User: How can a small helical binder grip a surface where an exposed leucine lies among lysines, an aspartate and other polar groups? The target is D-ribose pyranase from Bacteroidota.

Target: MRTLKYLLTLLLIISCTVACQNKASKTEESLSDSWKLQFKKKLSEYGHRNWILIVDKAFPLQNSAGIITINTHQDLLKVLDYTLSQIDSSSHVKPLIFTDKELNYISKEQVENIGDYRTALLKSIGKYQPQSMLHDSVFVNIDKASKLFQVLVLKTNEVIPYSSVFIQLDCKYWTSKKENDLRKRIDAL

Starting minibinder, 67 residues: GVAGLRAEVNRFLADGTRTEDEFDEMYDLLTFSALDAETADDRAQIVDMMEENLRKNRERRARLAAQ

Modelled complex:
Amino acid sequence: MRTLKYLLTLLLIISCTVACQNKASKTEESLSDSWKLQFKKKLSEYGHRNWILIVDKAFPLQNSAGIITINTHQDLLKVLDYTLSQIDSSSHVKPLIFTDKELNYISKEQVENIGDYRTALLKSIGKYQPQSMLHDSVFVNIDKASKLFQVLVLKTNEVIPYSSVFIQLDCKYWTSKKENDLRKRIDAL
Amino acid sequence: GVAGLRAEVNRFLADGTRTEDEFDEMYDLLTFSALDAETADDRAQIVDMMEENLRKNRERRARLAAQ
Repeated sequence: MRTLKYLLTLLLIISCTVACQNKASKTEESLSDSWKLQFKKKLSEYGHRNWILIVDKAFPLQNSAGIITINTHQDLLKVLDYTLSQIDSSSHVKPLIFTDKELNYISKEQVENIGDYRTALLKSIGKYQPQSMLHDSVFVNIDKASKLFQVLVLKTNEVIPYSSVFIQLDCKYWTSKKENDLRKRIDAL
Repeated sequence: GVAGLRAEVNRFLADGTRTEDEFDEMYDLLTFSALDAETADDRAQIVDMMEENLRKNRERRARLAAQ
């Protein structure tokens, strides 16, 4: 009778522990996927001149009214690949990609896995012909844009410095060349 | 062009005597070549070479550690 009581008590403890672990795992997975719904809503509202920033963990929270921050709780390259897949499948926007020039000068003595990170990053973004710019130069452009147009910040778990990816949205169905040609036709009248 | 670079990389990686510093120099060359690539196709080929260089150096380190 005491042996059966201890066995039943042990089974109850095991069942409770397993249920708690499963609930915590499902809550963390659900939380880490909730940013995708917010992202899709913003992407449908966004057009050319809006920015999407995919940033390292230490990226500062900014108080500007034009800047919206979502913490994804996910790896940077996973957030990046999802974001680019959604932009590519859209009918209205395409990505102009900028990276920090500083990233290319970090040594493996400073960050052990830097070679693996840079290689994986270039695999993800290389087809979009990314531009490497000094960190401060990128932020001058983003700061100007945030005064008139929304900027979405997707914060990630990445801890490599200068690892952020900055995406300016551009119109997929209209170009600067087409716009200039239109203006020339108007002026000729 | 990229074809010439690929031939150079293939010769480099086939040489089993390459050192850690030589792998690092090749990686840096490939990194800046990828950044300077004029087309997405050229960039993708150079990134494949960067992956191969990193893989070969890991294999080299593993061989040395087994001795």

Model: It has to cover the nonpolar patch while giving the polar groups partners. Binder V47 and M50 lie against target L122, while binder E20 and D24 pair with target K108, E51 with target K123, and R58 with target D116. All structures and binding outcomes here are predicted, and none is measured. Each design is compared with the parent, the best design so far.

User: Does binding rise after R43Q+L54Y?

Model: No, predicted binding falls sharply. In the parent's third helix, R43 hydrogen-bonds to the backbone of target G126 and rests against Q129, while binder L54 grazes target G115, D116 and T119. The variant has no reliable docked position. Shorter reach at 43 or added bulk at 54 could be responsible.

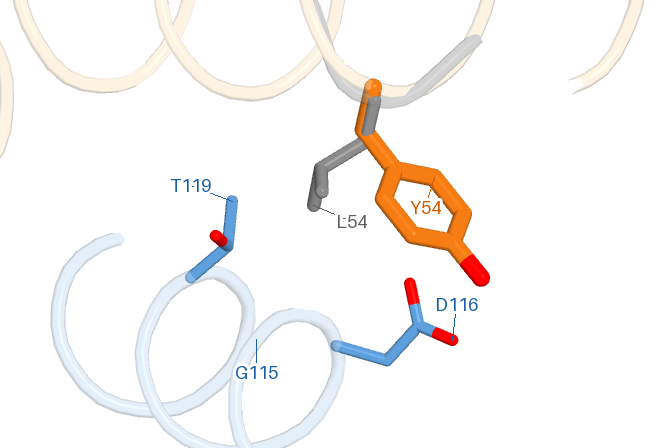
L54Y overlaid on the parent's pose near target G115, D116 and T119, with the old side chain gray, the new one orange and target residues blue. Only one of the repeated predictions is pictured each time, with dashes for its possible hydrogen bonds; the discussion ignores those that don't recur across predictions.

User: Is the D24Q variant a stronger binder?

Model: No, it is predicted to be much weaker. Binder D24, in helix 2, forms a salt bridge with target K108. Glutamine is polar but neutral, so the lost charge pair may explain why no convincing complex emerges.

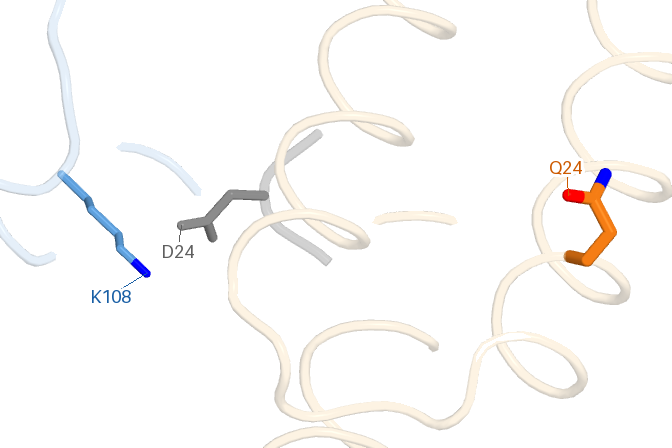
D24Q overlaid on the parent's pose beside target K108.

User: Is E51N expected to keep, gain or lose binding?

Model: It is likely to lose a great deal. Binder E51 lies against target T119 and pairs with K123. Asparagine is shorter and uncharged, probably compromising both contacts, and the binder's placement becomes uncertain.

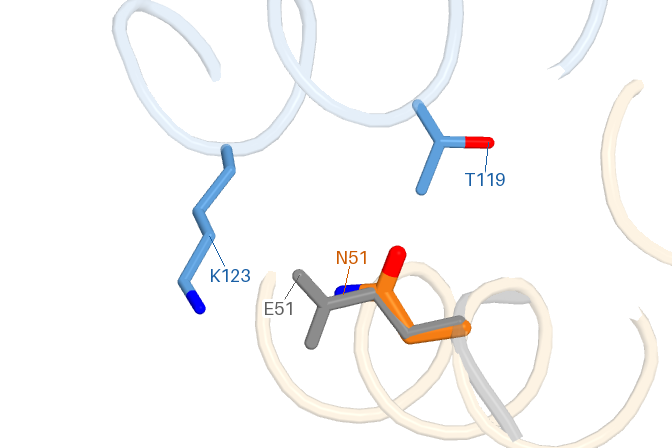
E51N on the parent's pose, with target T119 and K123.

User: With L54I, is binding tightened or loosened?

Model: Greatly loosened, by the look of the prediction. Binder L54 only brushes target G115, D116 and T119, so its contacts hardly explain this. Isoleucine branches closer to the backbone and may suit the helix less well.

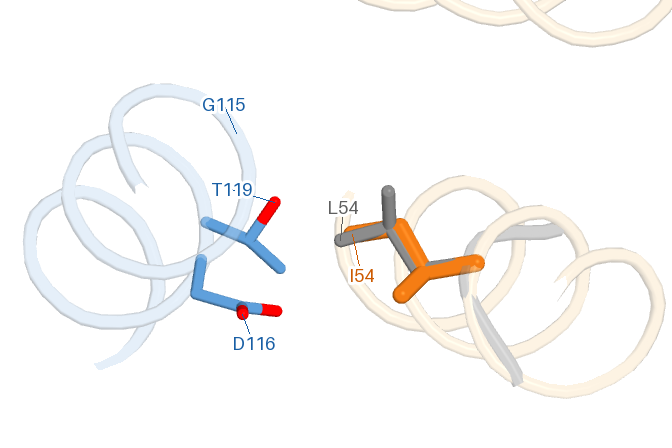
L54I on the parent's pose, near target G115, D116 and T119.

User: True or false: L35K weakens binding.

Model: True, modelled binding becomes far weaker. Binder L35, in helix 2, sits against target N104. Lysine would put a charge where a nonpolar side chain fits, perhaps at a cost in lost hydration, and no dependable pose remains.

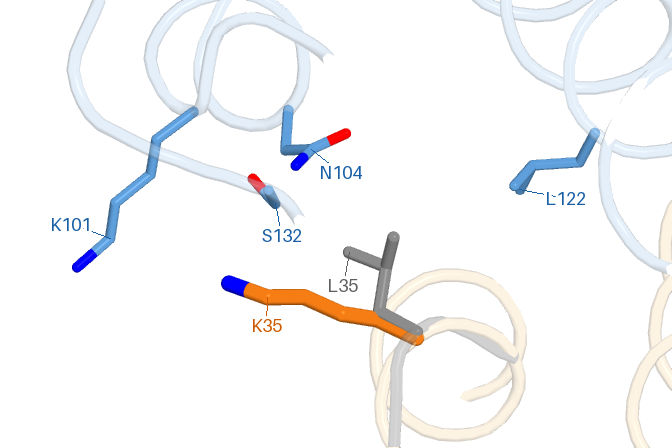
L35K on the parent's pose, among target K101, N104, L122 and S132.

User: Is A34V a gain-of-affinity edit?

Model: No, it greatly reduces predicted affinity. Binder A34 just reaches target L122, and the valine variant cannot be placed with confidence. There may be room here for little more than a methyl group.

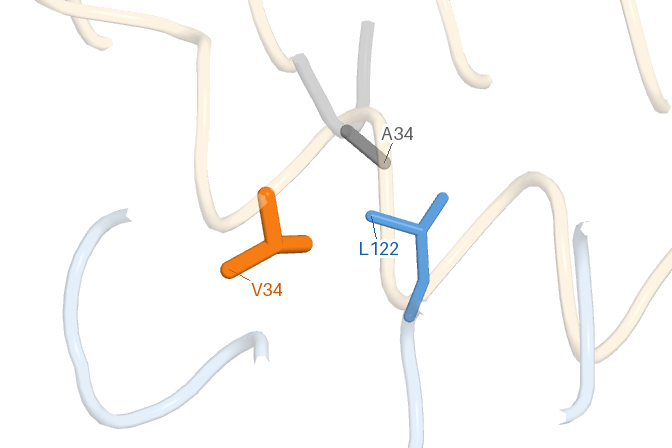
A34V on the parent's pose, beside target L122.

User: Does binding rise after F23Y?

Model: Yes, predicted binding rises, and this design becomes the parent. Neither ring at binder position 23 makes a lasting target contact, although binder R43 now touches target P130. The added hydroxyl may act indirectly, through how the binder's helices settle, but the contacts leave the cause open.

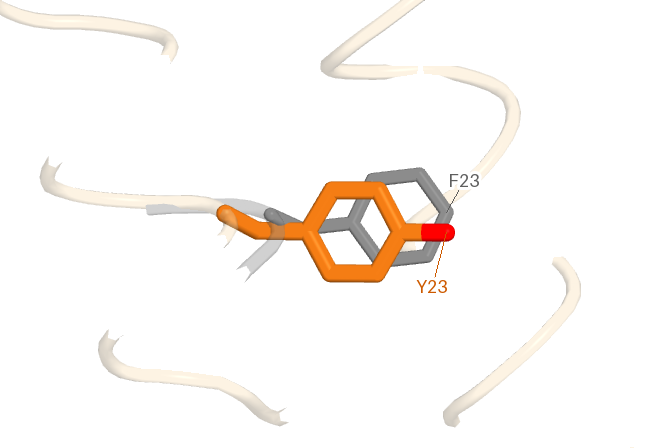
F23Y, with no target residue close enough to draw.

User: Is the T17N variant a stronger binder?

Model: No, it is predicted to bind about as well. Neither threonine nor asparagine in this binder loop holds on to the target, and the parent keeps T17.

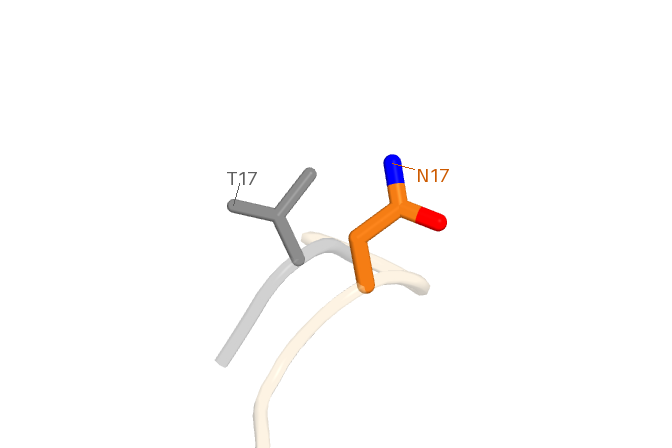
T17N, with no target residue within drawing range.

User: Should R43G keep, gain or lose binding?

Model: A large loss is expected. Binder R43 hydrogen-bonds to target Q129 and the G126 backbone, and also leans on P130. Glycine removes the whole side chain and tends to destabilize helices, and either effect could leave the docking so uncertain.

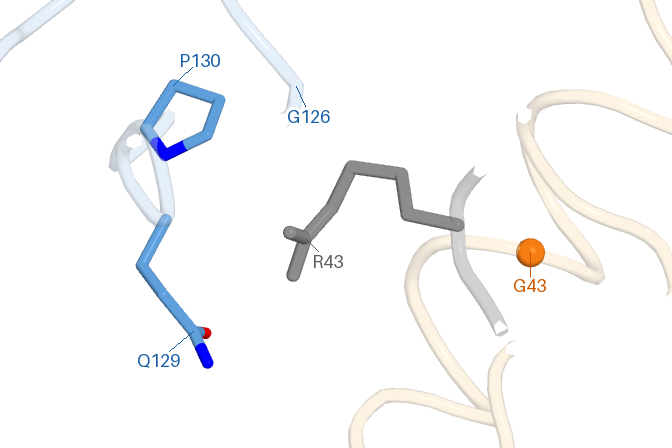
R43G on the parent's pose, with target G126, Q129 and P130.

User: Does R43F+E51H tighten or loosen binding?

Model: It loosens it severely in the prediction, leaving no trustworthy pose. Phenylalanine cannot supply arginine's hydrogen bonds to target G126 and Q129, and histidine lacks the negative charge that pairs with target K123. Their separate effects are unresolved.

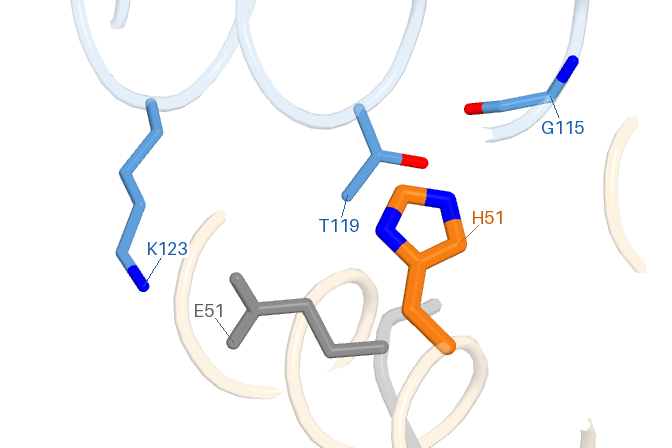
E51H on the parent's pose, near target G115, T119 and K123.

User: True or false: Y27W+R43N weakens binding.

Model: True, computed binding is far weaker. Binder Y27 hydrogen-bonds to target T119 and the G115 backbone. Tryptophan is larger and lacks that hydroxyl, while asparagine at 43 probably falls short of target G126. Either could account for the poorly defined complex.

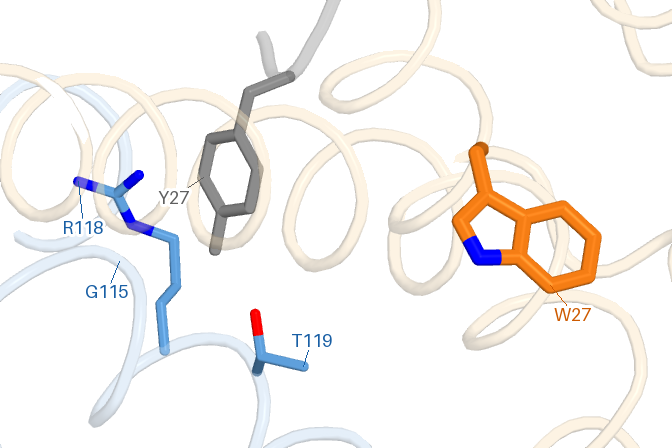
Y27W on the parent's pose, with target G115, R118 and T119.

User: Does E38H+V47Y improve affinity?

Model: No, predicted affinity drops steeply, with no reliable pose. Binder loop residue E38 has a backbone hydrogen bond to target Q129, and binder V47 nestles against target L122 and K123. Tyrosine may crowd that spot, though this design cannot separate the edits.

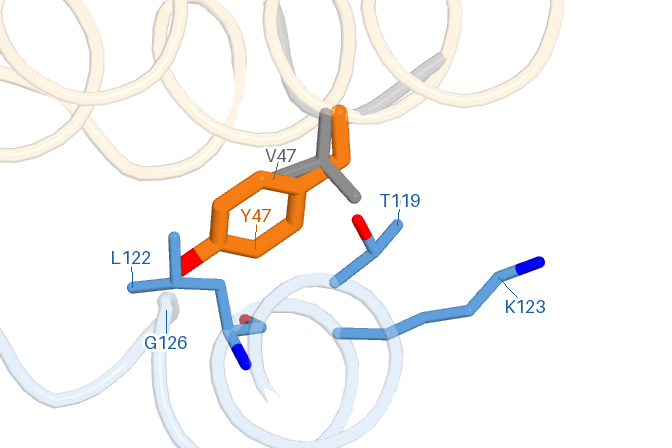
V47Y on the parent's pose, among target T119, L122, K123 and G126.

User: Does binding rise after V47A?

Model: Yes, it rises in the prediction, so V47A joins F23Y in the parent. Alanine still meets target L122 and K123, and binder A34 and R43 now also press against L122. R43 gives up target P130 and its hydrogen bond to Q129, and binder E51 loses contact with target T119. The smaller side chain may let the binder settle closer around L122.

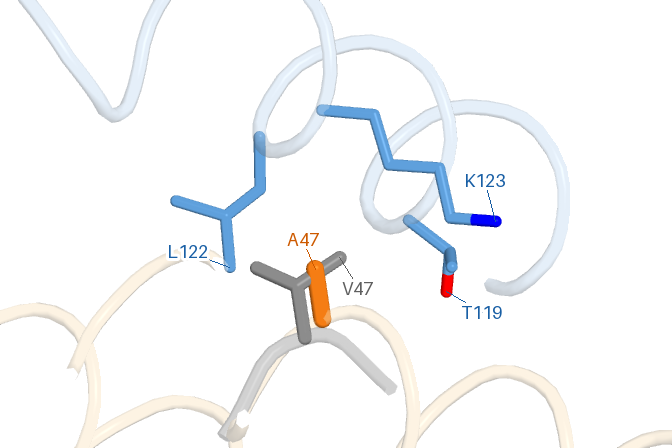
V47A beside target T119, L122 and K123.

User: Is the A34L+A40E variant a stronger binder?

Model: No, it is modelled as much weaker, with its placement unclear. Binder A34 and A40 rest against target L122 and K127 respectively. Leucine may overfill position 34, as valine seems to. Glutamate could in principle pair with K127, but its own effect is unknown.

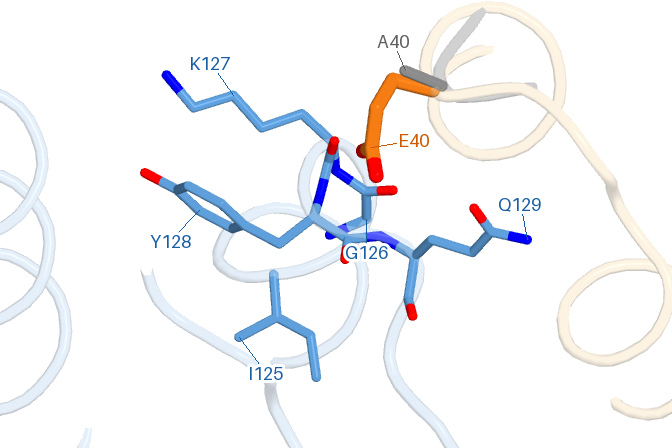
A40E on the parent's pose, near target I125, G126, K127, Y128 and Q129.

User: Is E38H alone expected to keep, gain or lose binding?

Model: It is expected to keep it, and the parent is unchanged. Binder E38 now only skims target Q129, while histidine makes a backbone hydrogen bond there without evident benefit. This points to V47Y as the trouble in E38H+V47Y, although the parents differ.

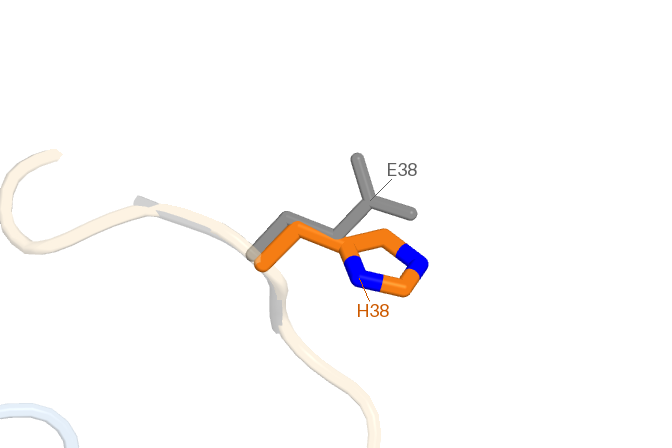
E38H, with no target residue near enough to show.

User: With T31Y+A47V, is binding tightened or loosened?

Model: Tightened, by the look of the prediction, and both edits are kept. Binder T31 touches only target N104, whereas tyrosine hydrogen-bonds to N104 and spreads across R118 and L122. The restored V47 still meets target L122 and K123. Binder L35 gains contact with L122 as A34 and R43 lose it, and binder E51 regains target T119.

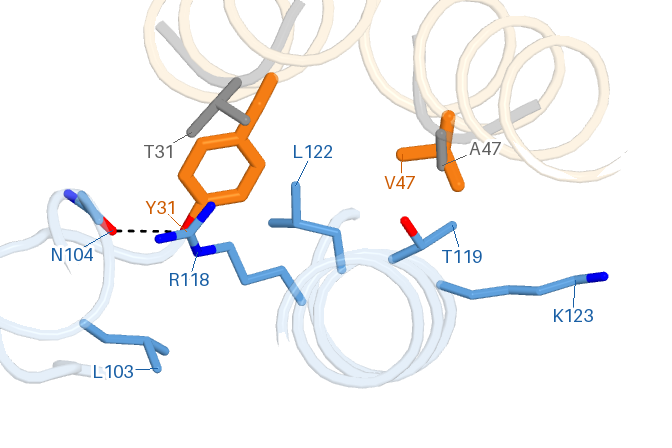
T31Y+A47V among target L103, N104, R118, T119, L122 and K123.

User: Which design is best overall?

Model: The one carrying F23Y+T31Y: GVAGLRAEVNRFLADGTRTEDEYDEMYDLLYFSALDAETADDRAQIVDMMEENLRKNRERRARLAAQ

It is predicted to bind far better than the start, with a confidently modelled interface. It differs from the earlier F23Y parent only by T31Y, which supports crediting that tyrosine. Whether alanine at 47 would also help alongside Y31 is untested.

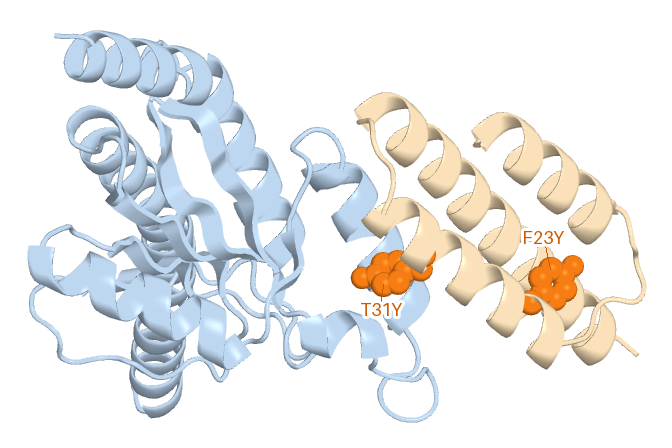
The final complex, with the target pale blue, the binder pale orange and the side chains changed by F23Y+T31Y as orange spheres.

User: What does this target want from a binder?

Model: The predictions favor covering target L122 with binder Y31, L35, M50 and a compact nonpolar residue at 47, with binder F32 against target N104 and Y105. Tyrosine seems to suit this mixed surface because it both packs and hydrogen-bonds, as at binder positions 27 and 31. At 23 it appears to help indirectly.

Around that center, they favor acidic binder residues at 24 and 51 facing target K108 and K123, and arginine at 43 reaching the backbone of target G126. Binder E20 and R58 add salt bridges whose importance is untested. The predictions argue against neutralizing binder D24 or E51, replacing R43, putting lysine at 35 or isoleucine at 54, enlarging A34 and, probably, placing a bulky ring at 47.